Researcher: The target is a helix-turn-helix transcriptional regulator from a Deltaproteobacteria bacterium: MRASRSSVPLSAGPPSQAAEVIRKWRRRVGLTQEGLAQALSVTFSTVSRWENGHVLPSKLAWRALQQLAIELGCPLEDGAPEDGA

The starting nanobody is: QWQLVESGGGLVQAGGSLRLSCTASGFTFRGRAVGWYRQTAGNEREWVAFITSSGRIRYADSVKGRFTISRDNAKNTVYLQMNSLKPEDTAVYYCATPNPDDPGRLSWGQGTPVTVSS

Modelled complex:
């Protein structure tokens, strides 16, 4: 409840809901799964497995995603329902 | 009111070049991420290139070595130089940036069509 702000340190690991956070963010920035894979220099299969919930991203991969989000000016959300719903 | 306008599209033969421009009015591109995307009929829009807020550049694999994104802050414009064009590059090209009033959403231009004939 206190952590509604999105100032999470880059070293924090992925949340248990990483699949949904990644999918929502990816769509918001206009990327396909293949586009996200290329932007992060990972395979399409890796992104697919993240979004299907088969595997959480590693801490390093999660940090790379957070950094990309900061650089694009479109922050990741922690799964909180803030999109006007 | 702010706006993005793409220009520079057209018909070109394979192996040719085009330079696309994306000009912002009503806000400044300085320090903002800007992306180029493209869309073919019946398909989802595909990311092509970013220039980030810090000036770092990323390309989709299909365009690396052929396309170059750049920024001219004095003209409030971002460019996409497209070289060695292939018929597969045929699409409507869009630029996008975070909405100045709602960064959780992208703002899009109207698009500029590019046709690469074989």
């Amino acid at each position: 409840m206190r952590a509604s702000r999105s100032s999470v340190p880059l070293s924090a690991g992925p949340p248990s809901q990483a699949a949904e956070v990644i999918r929502k963010w990816r769509r918001r920035v206009g990327l396909t799964q293949e586009g996200l894979a290329q932007a992060l220099s990972v395979t399409f299969s890796t992104v697919s497995r993240w979004e299907n919930g088969h595997v959480l991203p590693s801490k390093l991969a999660w940090r790379a995603l957070q950094q990309l989000a900061i650089e694009l000016g479109c922050p990741l959300e922690d799964g909180a329902p803030e999109d006007g719903a | 009111q702010w706006q993005l306008v793409e220009s520079g599209g057209g018909l070109v033969q394979a192996g040719g070049s085009l330079r696309l421009s994306c000009t912002a009015s009503g806000f400044t591109f300085r320090g903002r991420a800007v992306g180029w995307y493209r869309q073919t009929a019946g398909n989802e829009r595909e990311w092509v290139a970013f220039i980030t807020s810090s000036g770092r550049i990323r390309y989709a694999d299909s365009v690396k070595g052929r396309f170059t994104i750049s920024r001219d802050n004095a003209k409030n414009t971002v460019y996409l130089q497209m070289n060695s064009l292939k018929p597969e590059d045929t699409a409507v090209y869009y630029c996008a940036t975070p909405n100045p009033d709602d960064p959780g959403r992208l703002s899009w231009g109207q698009g500029t069509p590019v046709t690469v004939s074989s």

Modeller: Every structure here is predicted, and every binding outcome is computed from those structures rather than measured.

Researcher: Numbering each chain sequentially, does the binder attach better after A33R in CDR1?

Modeller: No, it is predicted to attach far less well. A33 rests against the target's L72, whereas the arginine variant has no reliable binding pose. A long, charged side chain probably cannot fit where a methyl group meets a leucine.

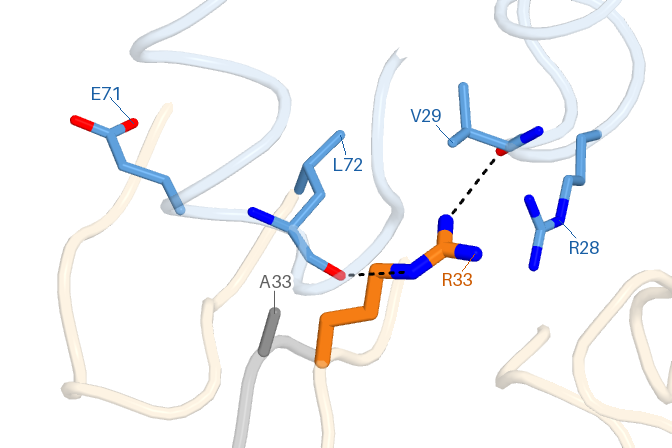
A33R with target R28, V29, E71 and L72, showing the old side chain in gray, the new in orange and target residues in blue. Each close-up shows one of several predicted models, with close polar atoms joined by dashes; the text goes by what most predictions agree on, which may be fewer bonds.

Researcher: Would combining R30S, R56K, R58I and P103S hurt the binder's grip?

Modeller: Yes, predicted binding weakens sharply, leaving no trustworthy pose. In the baseline, R56 forms a salt bridge with target E71, R58 and P103 only graze the target, and R30 has no stable contact. Disturbing that bridge might matter, but no single mutation can be blamed.

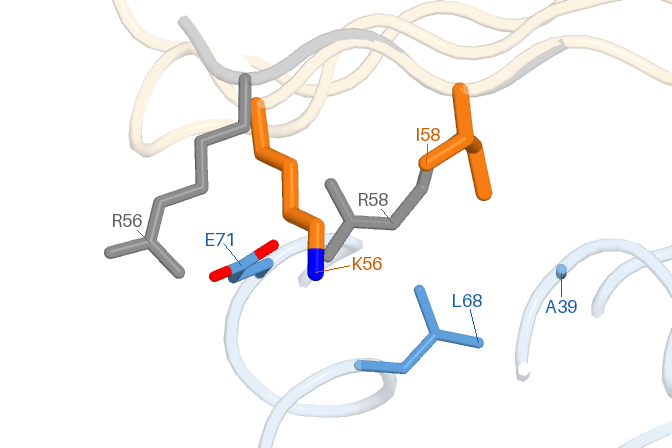
R56K and R58I overlaid on the earlier pose, with target A39, L68 and E71.

Researcher: Quick check on P98D in CDR3: gain, loss or wash?

Modeller: A large predicted loss. P98 lies against G73 and C74 in a target loop, and with aspartate the binder cannot be placed reliably. Proline offers a nonpolar ring and restrains the backbone, so a charged replacement may spoil both packing and loop shape.

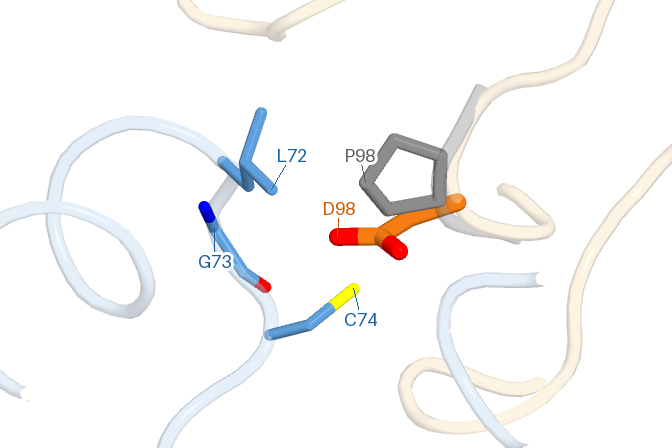
P98D overlaid on the earlier pose, with target L72, G73 and C74.

Researcher: Does F50V in CDR2 strengthen the binder's hold?

Modeller: No, modelled binding gets much weaker. F50 sits against the target leucines L31 and L72, and the valine candidate finds no convincing pose. Valine is also hydrophobic, but probably too short to span both.

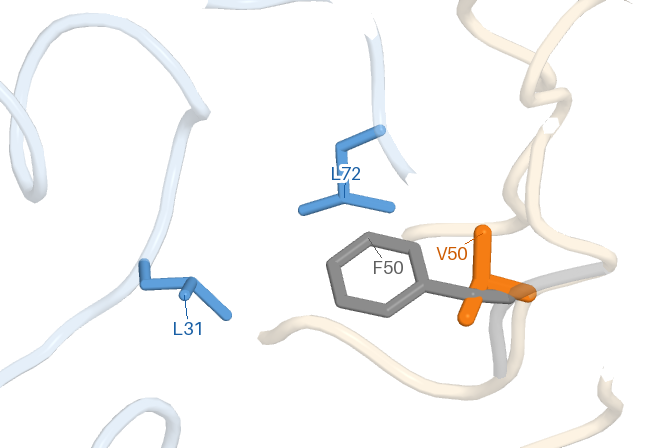
F50V overlaid on the earlier pose, with target L31 and L72.

Researcher: After P103I in CDR3, does the binder attach better?

Modeller: No, it is predicted to attach about as before. Proline skims target G73 and C74, while isoleucine settles against P75. That new contact brings no evident benefit, so the starting design remains the baseline.

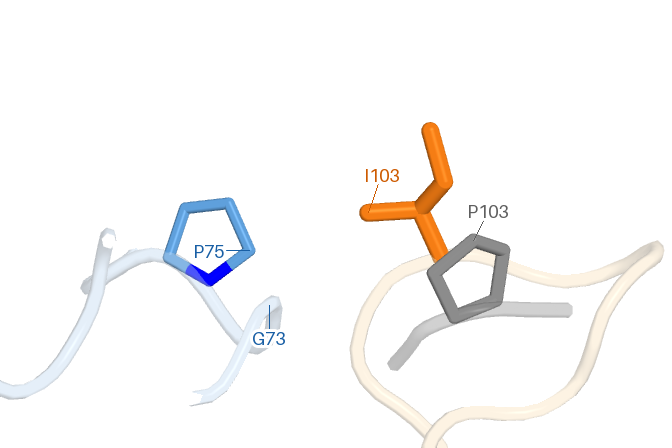
P103I with target G73 and P75.

Researcher: Would S53I in CDR2 hurt the grip?

Modeller: No, it improves the predicted grip and becomes the baseline. Both residues hydrogen-bond to target E71, backbone to backbone. Isoleucine trades serine's additional bond to that backbone for packing against E71. Nearby, the binder's S54 gains a backbone hydrogen bond to E71, while R56 loses its salt bridge. A nonpolar side chain may suit this spot because even glutamate offers carbon atoms to pack against.

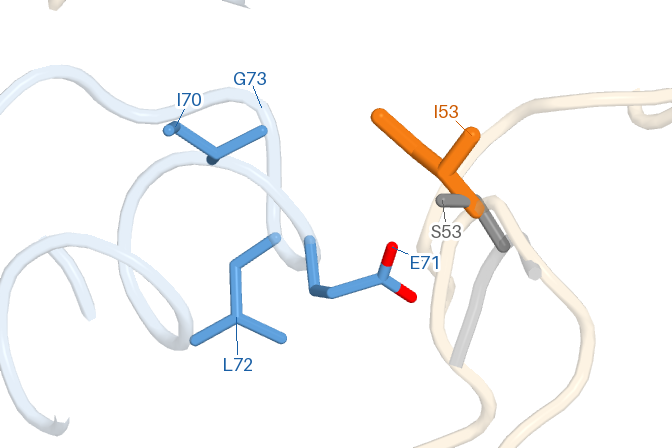
S53I with target I70, E71, L72 and G73.

Researcher: F29L, G55D, G104S and R105Q together: gain, loss or wash?

Modeller: A predicted gain, and all four join the baseline. Binder positions 29, 55 and 105 have no persistent target contact before or after. G104 has a backbone hydrogen bond to target R28, which S104 only brushes in this candidate. These contacts do not explain the gain, and no mutation can take individual credit.

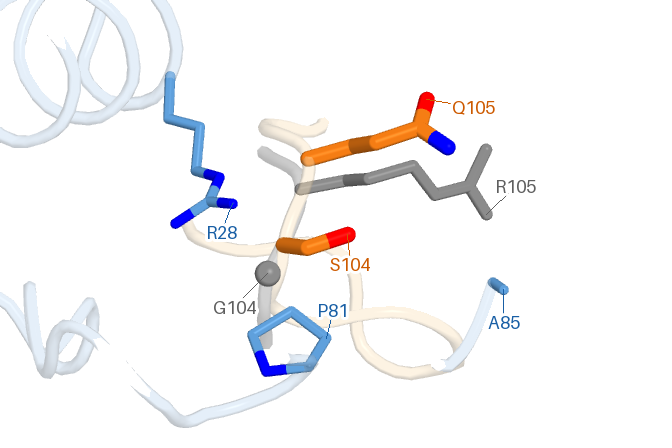
G104S and R105Q with target R28, P81 and A85.

Researcher: Does F50Y strengthen the hold?

Modeller: No, computed binding is far weaker. Phenylalanine contacts target L31 and L72, but tyrosine keeps only L72, and the binder's E44 also loses its packing against target T32. The added hydroxyl is probably unwelcome among the leucines, since burying a polar group without a partner is costly.

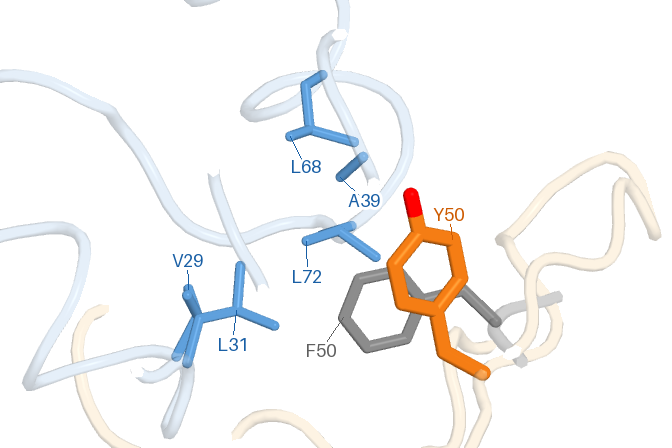
F50Y with target V29, L31, A39, L68 and L72.

Researcher: With F50V, T52R, S104W and L106E, does the binder attach better?

Modeller: No, it is expected to attach far less well, and no dependable pose emerges. In the baseline, F50 covers the target's leucine pair, T52 hydrogen-bonds to target E71, S104 grazes target R28, and L106 leans on target R28 and V29. F50V is damaging alone in the starting design and could be enough here, but the other mutations may contribute.

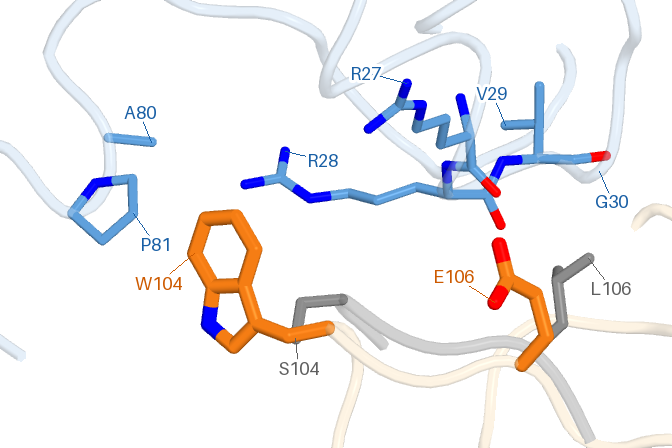
S104W and L106E overlaid on the earlier pose, with target R27, R28, V29 and G30.

Researcher: Would T52N in CDR2 hurt the grip?

Modeller: Yes, it greatly weakens predicted binding. Asparagine still lies against target E71 but lacks threonine's hydrogen bond to it, and the binder's S54 loses its bond too. The binder's R58 gains a salt bridge to E71 and packing against target L68, evidently without compensating. Threonine's compact, branched shape and hydroxyl may fit better beside E71.

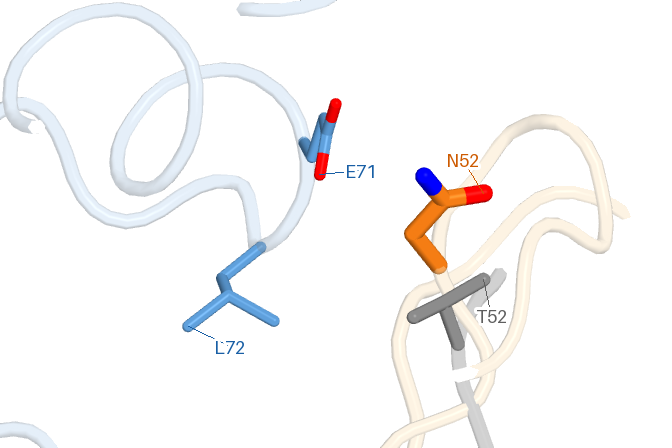
T52N with target E71 and L72.

Researcher: Is R58L, also in CDR2, a gain, a loss or a wash?

Modeller: A computed gain, so it enters the baseline. Arginine hydrogen-bonds to the backbone of target A39, whereas leucine makes only glancing contact with A39 and L68. The binder's L106 also stops packing against target R28. Those losses do not explain the gain, though leucine may be easier to accommodate than a charge beside two nonpolar side chains.

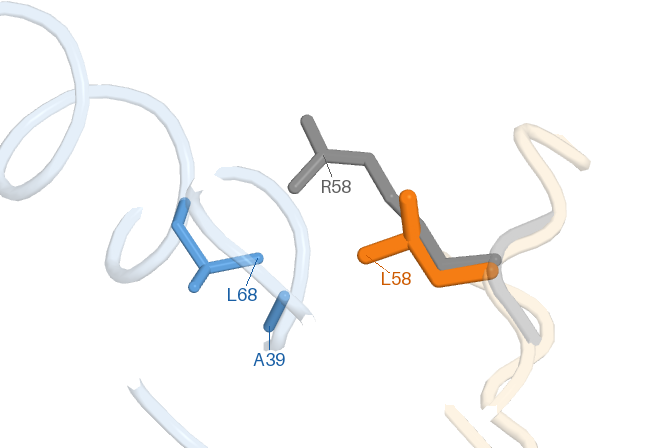
R58L with target A39 and L68.

Researcher: Does P103H strengthen the hold?

Modeller: No, predicted binding stays roughly where it was, and the baseline keeps proline. Both residues just skim target G73, C74 and P75. Together with the isoleucine result, this suggests a tolerant position at the rim of the interface.

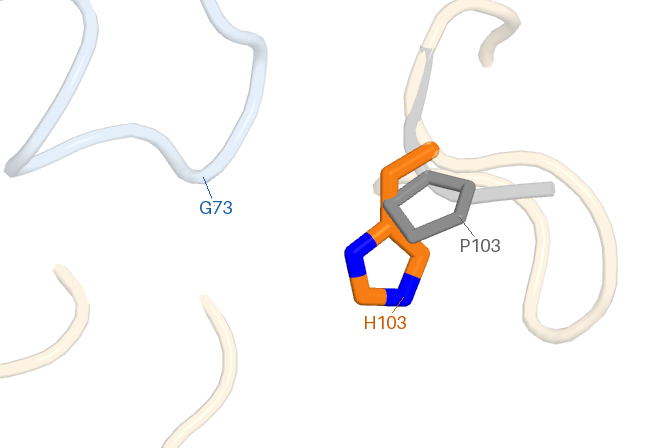
P103H with target G73.

Researcher: After I53Y, does the binder attach better?

Modeller: No, it is modelled as attaching less well. Tyrosine keeps isoleucine's backbone hydrogen bond and packing with target E71, and also reaches target I70. The contacts alone do not account for the decline, but an aromatic ring may be too bulky to sit comfortably at this end of the target helix.

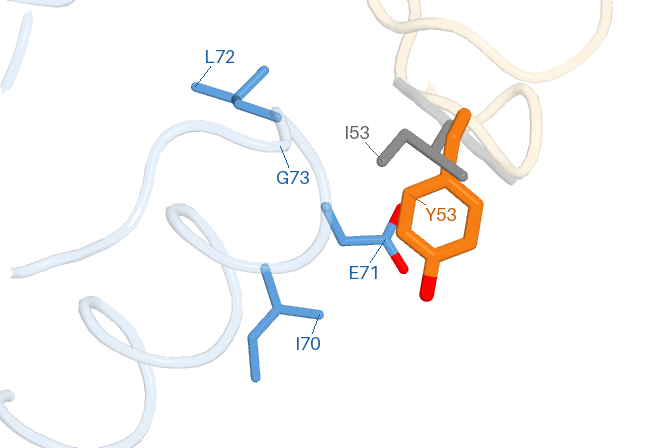
I53Y with target I70, E71, L72 and G73.

Researcher: Would S54N in CDR2 hurt the grip?

Modeller: No, binding is expected to hold steady, and the baseline keeps serine. S54 hydrogen-bonds to target E71, while asparagine makes no lasting contact. The binder's T52 loses its bond to E71 as well, but R56 regains its salt bridge and L106 its packing against target R28, which may compensate. Since T52N loses the same hydrogen bonds, their loss alone probably does not explain its large penalty.

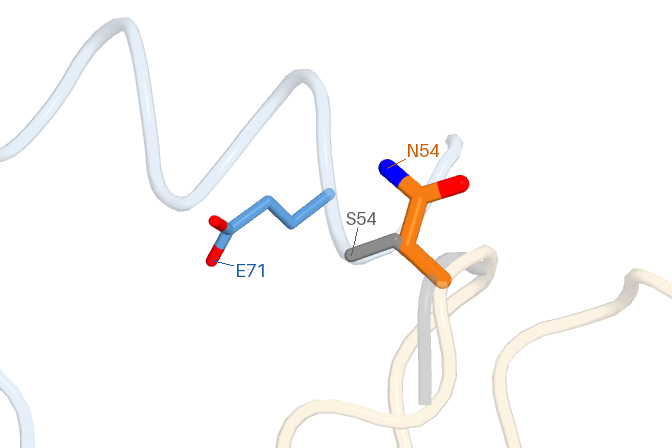
S54N with target E71.

Researcher: Quick check on T52V, I53F, L58I and P103W together: gain, loss or wash?

Modeller: A predicted loss. V52 still touches target E71 but has no hydroxyl to bond with it, and the binder's S54 loses its bond while R56 regains the salt bridge. F53 keeps the E71 contacts and adds target I70. I58 and W103 turn faint contacts into packing against target A39 and P75, respectively. The changes at 52 and 53 are plausible causes, given T52N and I53Y, but neither is isolated.

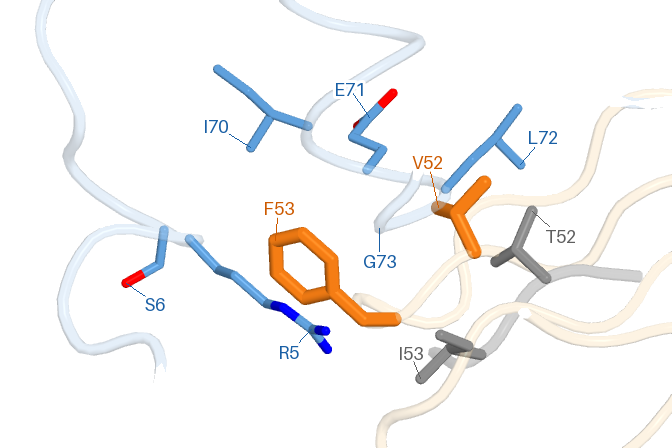
I53F and T52V with target I70, E71, L72 and G73.

Researcher: Does combining I53S, D55G, L58I and S104G strengthen the hold?

Modeller: No, computed binding gets weaker, so the baseline stands. S53 exchanges packing against target E71 for an extra hydrogen bond to its backbone. G104 only brushes target R28, where the baseline's S104 now makes a backbone hydrogen bond. Position 55 still has no stable contact, and 58 still grazes target A39 and L68. The binder regains the R56 salt bridge and P98's packing against target G73. Undoing S53I plausibly contributes to the decline, though these effects cannot be separated.

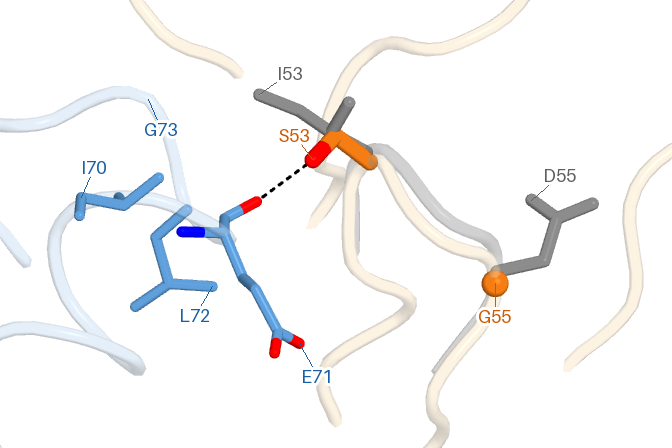
I53S and D55G with target I70, E71, L72 and G73.

Researcher: Which design comes out best overall?

Modeller: The one carrying F29L, S53I, G55D, R58L, G104S and R105Q. It is predicted to bind far better than the start, with a confidently modelled interface: QWQLVESGGGLVQAGGSLRLSCTASGFTLRGRAVGWYRQTAGNEREWVAFITISDRILYADSVKGRFTISRDNAKNTVYLQMNSLKPEDTAVYYCATPNPDDPSQLSWGQGTPVTVSS

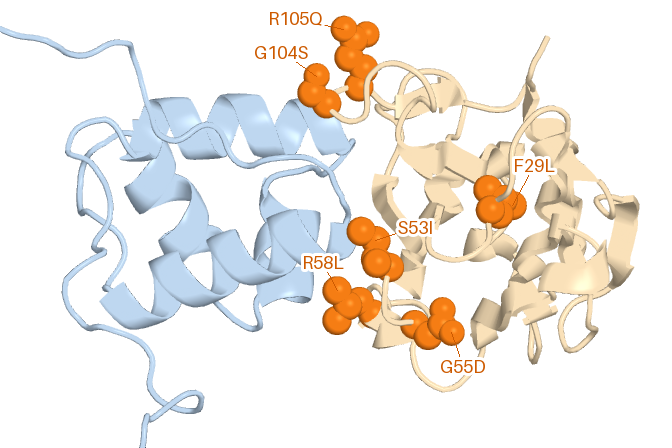
The whole final complex, with the target in pale blue, the binder in pale orange and side chains that differ from the start as orange spheres.

Researcher: What does this target want from a binder?

Modeller: The predictions favor a close nonpolar fit over target L31 and L72, with phenylalanine at binder position 50 and a small alanine at 33. Around target E71, they favor threonine at 52 and isoleucine at 53, with serine or asparagine at 54. Leucine is preferred to arginine at 58, and proline to aspartate at 98, while 103 is tolerant.

The framework also carries the modelled interface, although no candidate varies it: Y37 meets target V29 and G30, E44 meets T32, W47 covers L31, G35 and A39, and D61 contacts Q38. In CDR3, S104 bonds through its backbone to target R28, and L106 rests on target V29.

The predictions argue against a bulky charged residue at 33, a smaller or more polar one at 50, asparagine at 52 and tyrosine at 53. They also warn against collecting contacts for their own sake, since extra packing or a salt bridge to E71 can accompany weaker predicted binding.